Q: The target is the PAN domain of the uncharacterized Caenorhabditis elegans protein F52C9.5: CPRGKQSTFLRTEGFELFSHDDQELVVGDVAECAKACIENKINGVALKCKSFDFLSSTSTCAFTSEAAVPVGNGQLKQREDASYHEKIC

The starting antibody Fv, numbered sequentially along each chain, is: VH: QVELVQSGAEVKKPGESLKISCKGSGYDLIYYAVGWVRQAPGKGLEWMGIIIIYLDRIRYSPSFQGQVTISADKSISTAYLQWSSLKASDTAMYYCATLKLRHMVYDYWGQGTLVTVSS VL: DIALTQPASVSGSPGQSITISCTGTSSDVGRFEYLSWYQQHPGKAPKLMIYDVSYRASGVSNRFSGSKSGNTASLTISGLQAEDEADYYCSSGSYDDLGYVFGGGTKLTVL

A: All structures here, and all verdicts on binding, are computed rather than measured.

Q: With H: and L: marking the antibody's chains and target residues unprefixed, the first round swaps H:histidine 103 to glutamine, L:tyrosine 55 to leucine and L:leucine 98 to methionine. Is binding better or poorer?

A: Predicted binding is comparable, so the starting design remains the baseline. H:Gln103 trades contacts with Phe18 and Ser19 for a hydrogen bond to Asp21. L:Leu55 loses the tyrosine's packing against Phe18 and His20, and L:Met98 only grazes Thr58.

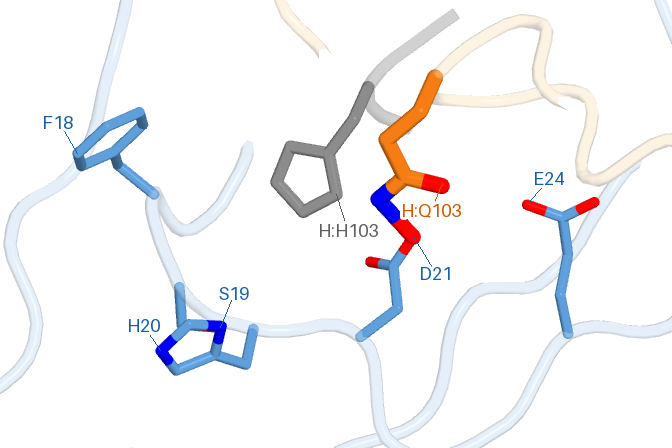
H:histidine 103 to glutamine near Phe18, Ser19 and Asp21, with the old side chain gray, the new orange and target residues blue. In every panel, a dashed line is a polar contact in that particular model; the text goes by what most predictions agree on, which may be fewer bonds.

Q: How is binding affected by H:leucine 101 to tyrosine, L:tyrosine 51 to histidine and L:tyrosine 55 to valine?

A: Negatively, in the prediction, so the baseline stays. H:Tyr101 hydrogen-bonds to Asp81 but gives up Thr60 and a backbone bond to Arg79. L:His51 loses His20, and L:Val55 loses Phe18. Thinner cover over those aromatic target residues may contribute.

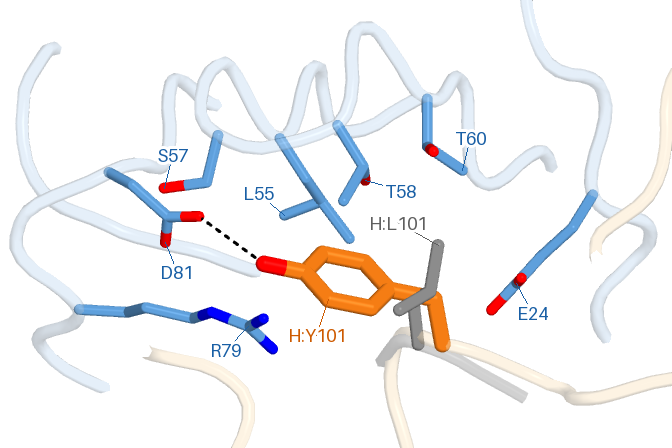
H:leucine 101 to tyrosine near Thr58, Thr60, Arg79 and Asp81.

Q: Do H:leucine 55 to lysine, H:arginine 102 to lysine and L:tyrosine 55 to asparagine strengthen or weaken the complex?

A: They strengthen the modelled complex and enter the baseline. In CDR-H3, H:Lys102 keeps the arginine's salt bridges to Asp22 and Asp53 and adds packing against the target's Leu55 and Ala62. H:Lys55 still rests on Val26 and gains a hydrogen bond to Val27's backbone, while L:Asn55 keeps only His20. Lysine's flexible hydrocarbon stem and charged tip may suit both heavy-chain sites, though no swap is isolated.

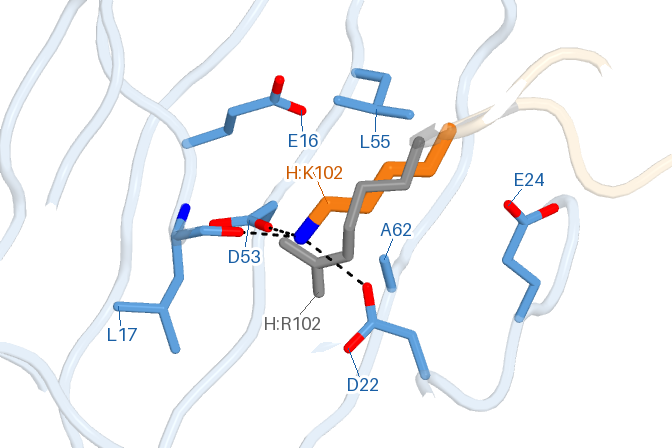
H:arginine 102 to lysine among Asp22, Asp53, Leu55 and Ala62.

Q: Is the variant with H:arginine 57 to aspartate, H:lysine 102 to serine and L:tyrosine 95 to isoleucine a gain, a loss or neutral?

A: A predicted loss, and it is dropped. H:Ser102 hydrogen-bonds to Glu24 but cannot replace the salt bridges. H:Asp57 loses the bond to Ser57's backbone, L:Ile95 gives up firm packing against Arg79 and Asp81, and the antibody shifts. Removing positive charge beside acidic residues is a plausible cause.

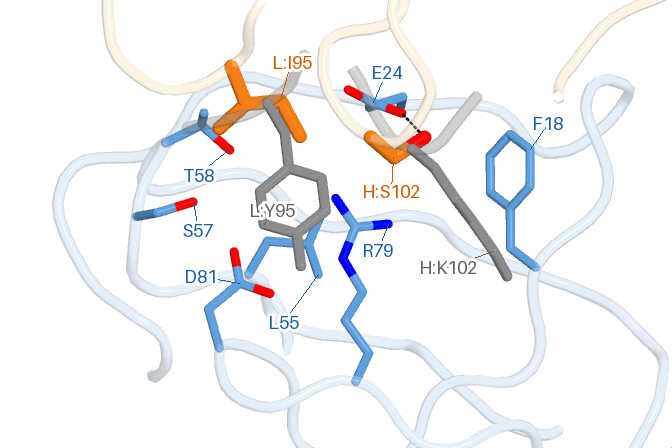
H:lysine 102 to serine and L:tyrosine 95 to isoleucine near Glu24, Arg79 and Asp81.

Q: Is complex formation favored or disfavored by H:tyrosine 32 to glutamine, L:phenylalanine 32 to leucine and L:tyrosine 95 to leucine?

A: Favored, as computed, and all three carry forward. In CDR-H1, H:Gln32 hydrogen-bonds to Glu24's backbone instead of Asn43, which the backbone of H:Asp28 picks up. L:Leu32, like the phenylalanine, makes no lasting contact, and L:Leu95 only brushes Arg79 and Asp81. The benefit may come from a better-seated CDR-H1.

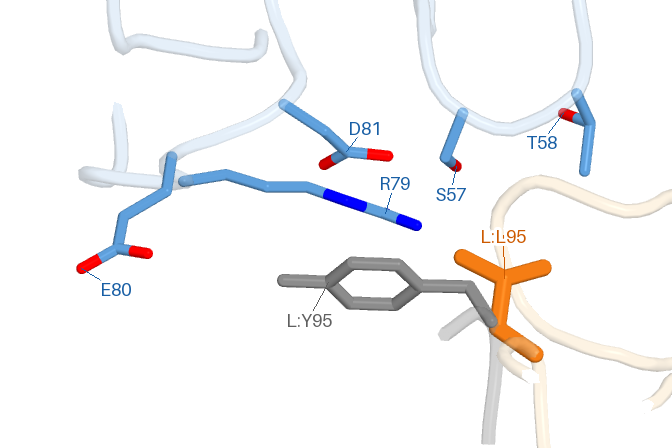
L:tyrosine 95 to leucine near Thr58, Arg79 and Asp81.

Q: With H:tyrosine 31 to valine, H:lysine 100 to histidine and L:leucine 95 to glutamine, would you expect better or poorer binding?

A: Far poorer predicted binding, so the baseline stands. Previously H:Tyr31 lay against Leu25 and paired backbones with Val26, while H:Lys100 rested on Gln23 and Glu24. The variant cannot be placed reliably, so its contacts offer no explanation.

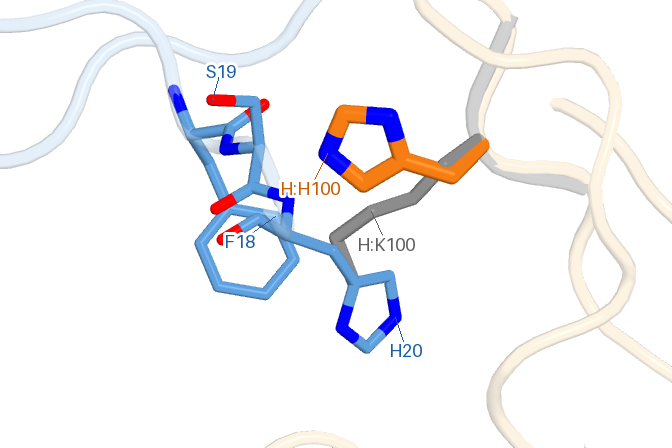
H:lysine 100 to histidine near Phe18, Ser19 and His20, with the old binder overlaid on the new pose.

Q: What happens to binding with H:isoleucine 52 to tyrosine, H:leucine 101 to histidine and L:serine 58 to asparagine?

A: Little is predicted to change, and the baseline stays. H:Tyr52 still covers Val26. H:His101 keeps the packing against Thr58 and Thr60 and adds hydrogen bonds to Glu24 and Arg79, while L:Asn58 reaches Asp21. Losses elsewhere, including H:Lys55's bond to Val27, may offset these additions.

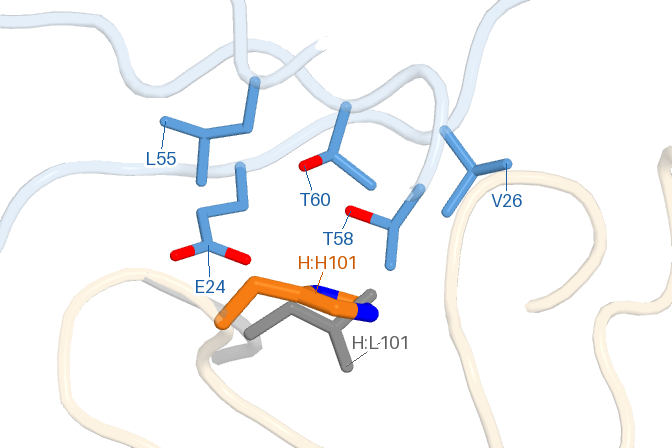
H:leucine 101 to histidine near Glu24, Thr58 and Thr60.

Q: Do H:isoleucine 30 to threonine and H:tyrosine 54 to lysine strengthen or weaken the complex?

A: They strengthen it slightly in the model, and both join the baseline. In CDR-H2, H:Lys54 keeps the packing against Val26 and Val27, loses Gly28 and forms a salt bridge with Glu32 on the target's helix. Neither residue at H:30 holds a contact, making H:54 the likelier contributor.

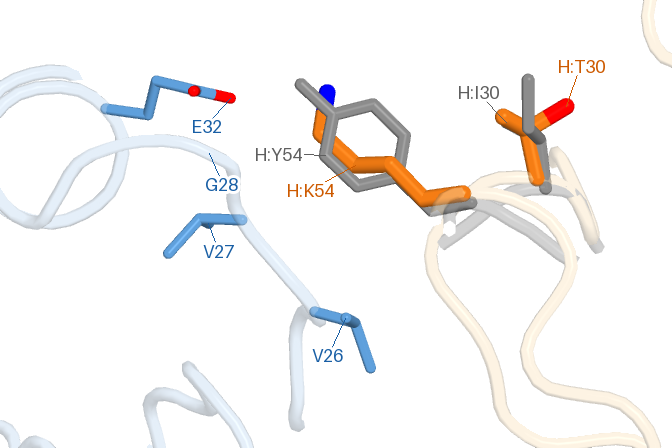
H:tyrosine 54 to lysine and H:isoleucine 30 to threonine, shown with Val26, Val27 and Glu32.

Q: How would you label L:arginine 31 to asparagine, L:alanine 57 to proline and L:glycine 99 to leucine: gain, loss or neutral?

A: Neutral by prediction, so none is kept. L:Pro57 gains packing against His20, but the other two positions stay out of steady contact. H:Lys102 trades its salt bridge with Asp21 for one with Asp22.

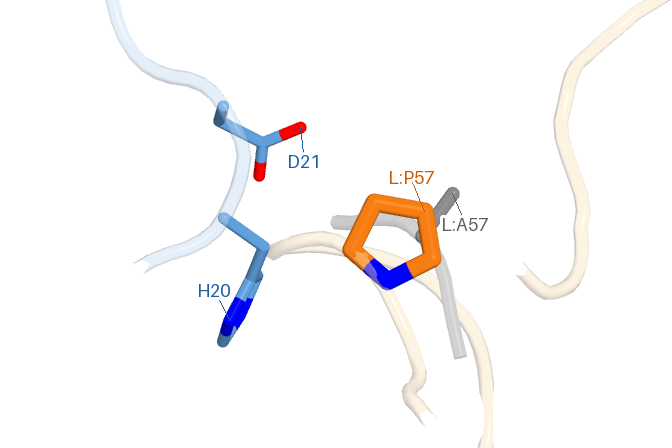
L:alanine 57 to proline near His20 and Asp21.

Q: Is complex formation favored or disfavored by just L:arginine 31 to asparagine and L:alanine 57 to proline?

A: Neither, as modelled, and the baseline holds. L:Pro57 now only skims His20, and L:Asn31 still has no partner. Omitting the L:99 swap appears to matter little.

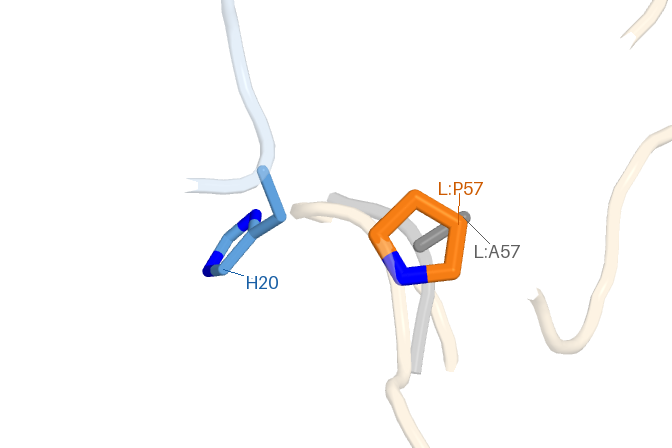
L:alanine 57 to proline beside His20.

Q: Does the variant with H:lysine 54 to tyrosine, L:tyrosine 34 to aspartate and L:serine 58 to glutamine bind better or more poorly?

A: More poorly, the prediction says, so it is set aside. Restoring H:Tyr54 removes the Glu32 salt bridge, and L:Asp34 loses the hydrogen bond to Arg79, perhaps being too short despite its complementary charge. L:Gln58 grazes His20 as the serine did. Either loss could matter.

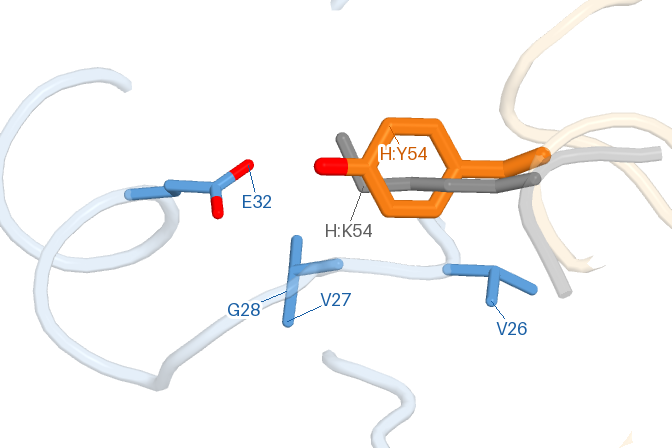
H:lysine 54 to tyrosine near Val27, Gly28 and Glu32.

Q: How is binding affected by H:lysine 55 to histidine and H:lysine 102 to aspartate?

A: Predicted binding falls sharply, and neither is kept. No trustworthy arrangement emerges. In the baseline, H:Lys55 bonds to Val27 and H:Lys102 pairs with Asp21 and Asp53, so an aspartate at H:102 would probably be repelled.

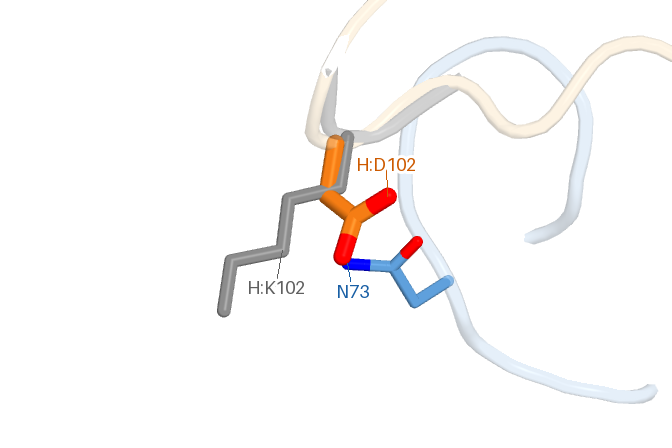
H:lysine 102 to aspartate near Asn73, with the old binder overlaid on the new pose.

Q: Do H:tyrosine 31 to arginine and L:asparagine 55 to phenylalanine strengthen or weaken the complex?

A: Neither, by computation, leaving the baseline unchanged. H:Arg31 preserves both the Leu25 packing and the backbone pairing with Val26, suggesting that a long side chain can replace the ring. L:Phe55 meets Phe18, as the asparagine does in the baseline.

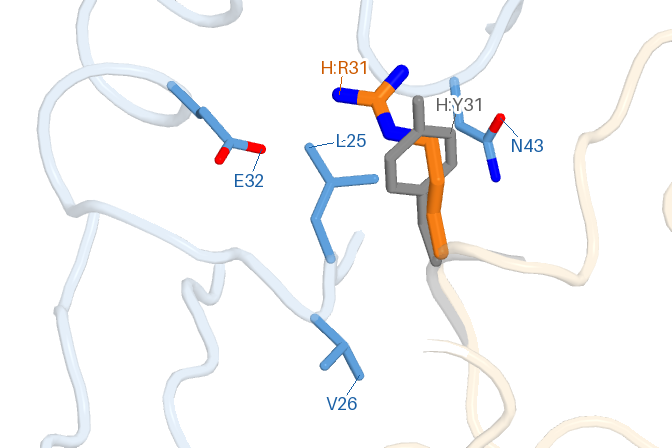
H:tyrosine 31 to arginine near Leu25 and Val26.

Q: Gain, loss or neutral for H:isoleucine 53 to proline, H:lysine 54 to leucine and H:lysine 55 to asparagine?

A: Neutral in the model, so the baseline remains. H:Leu54 keeps Val26 and Val27 without the salt bridge, H:Asn55 lets go of the target, and H:53 stays out of contact. The contacts don't explain the tolerance, but neither lysine appears essential.

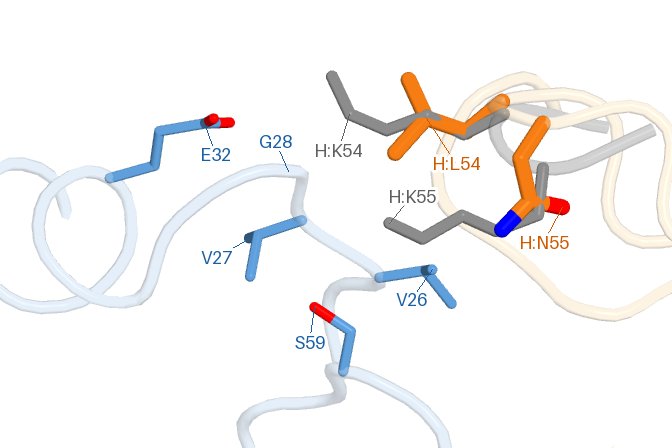
H:lysine 54 to leucine and H:lysine 55 to asparagine near Val26, Val27 and Glu32.

Q: Is complex formation favored or disfavored by H:glutamine 32 to tyrosine, H:lysine 55 to asparagine and H:lysine 102 to serine?

A: Strongly disfavored in the prediction, and the swaps are dropped. H:Tyr32 exchanges the bond to Glu24's backbone for packing against Leu25, and H:Asn55 again disengages. H:Ser102 keeps its backbone bonds to Glu24 and Arg79 but loses the salt bridges. Since H:Asn55 was tolerated before, the other two swaps are likelier causes.

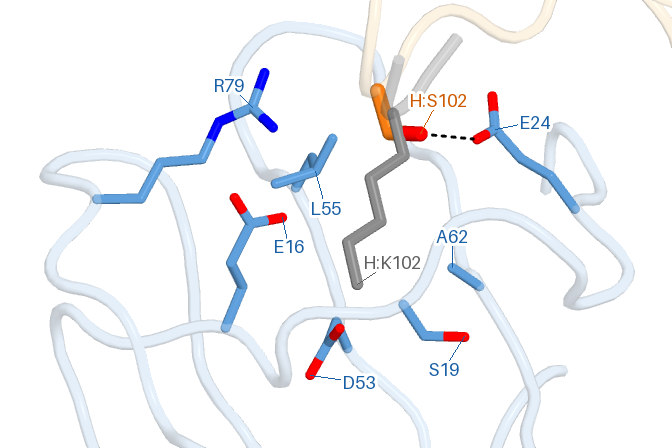
H:lysine 102 to serine near Glu24, Asp53 and Arg79.

Q: Which design is best overall?

A: The baseline from round eight, predicted to bind far better than the start. It carries H:Thr30, H:Gln32, H:Lys54, H:Lys55, H:Lys102, L:Leu32, L:Asn55 and L:Leu95: VH: QVELVQSGAEVKKPGESLKISCKGSGYDLTYQAVGWVRQAPGKGLEWMGIIIIKKDRIRYSPSFQGQVTISADKSISTAYLQWSSLKASDTAMYYCATLKLKHMVYDYWGQGTLVTVSS VL: DIALTQPASVSGSPGQSITISCTGTSSDVGRLEYLSWYQQHPGKAPKLMIYDVSNRASGVSNRFSGSKSGNTASLTISGLQAEDEADYYCSSGSLDDLGYVFGGGTKLTVL

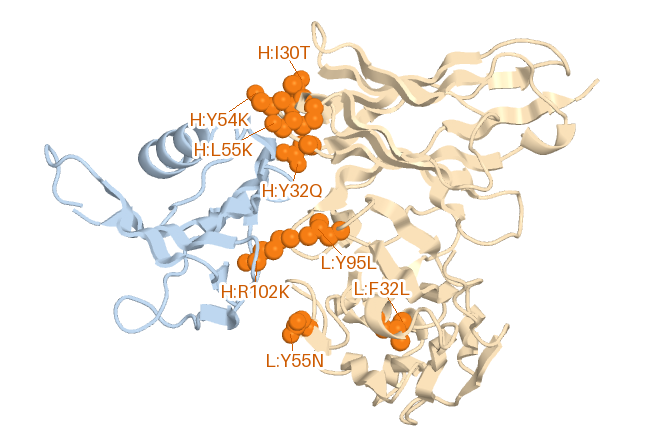
The final complex, with the target pale blue, the binder pale orange and side chains that differ from the start as orange spheres.

Q: What does this target want from a binder?

A: The predictions favor a heavy chain that follows the target's strand around Glu24 to Val27, with backbone hydrogen bonds from H:31, H:101 and H:102. They favor a positive side chain at H:102, lysine in the best design, facing Asp53 and Asp21 or Asp22. Tyrosine or arginine at H:31 covers Leu25, glutamine at H:32 reaches Glu24's backbone, lysine or leucine at H:54 covers Val26 and Val27, and leucine or histidine at H:101 fits against Thr58 and Thr60.

The light chain looks more tolerant, though L:Tyr34 seems worth keeping beside Arg79, and extra contacts near His20 bring no clear predicted gain. Because the swaps came in groups, these preferences are inferences. The predictions argue against combining H:Val31, H:His100 and L:Gln95, and most consistently against serine or aspartate at H:102.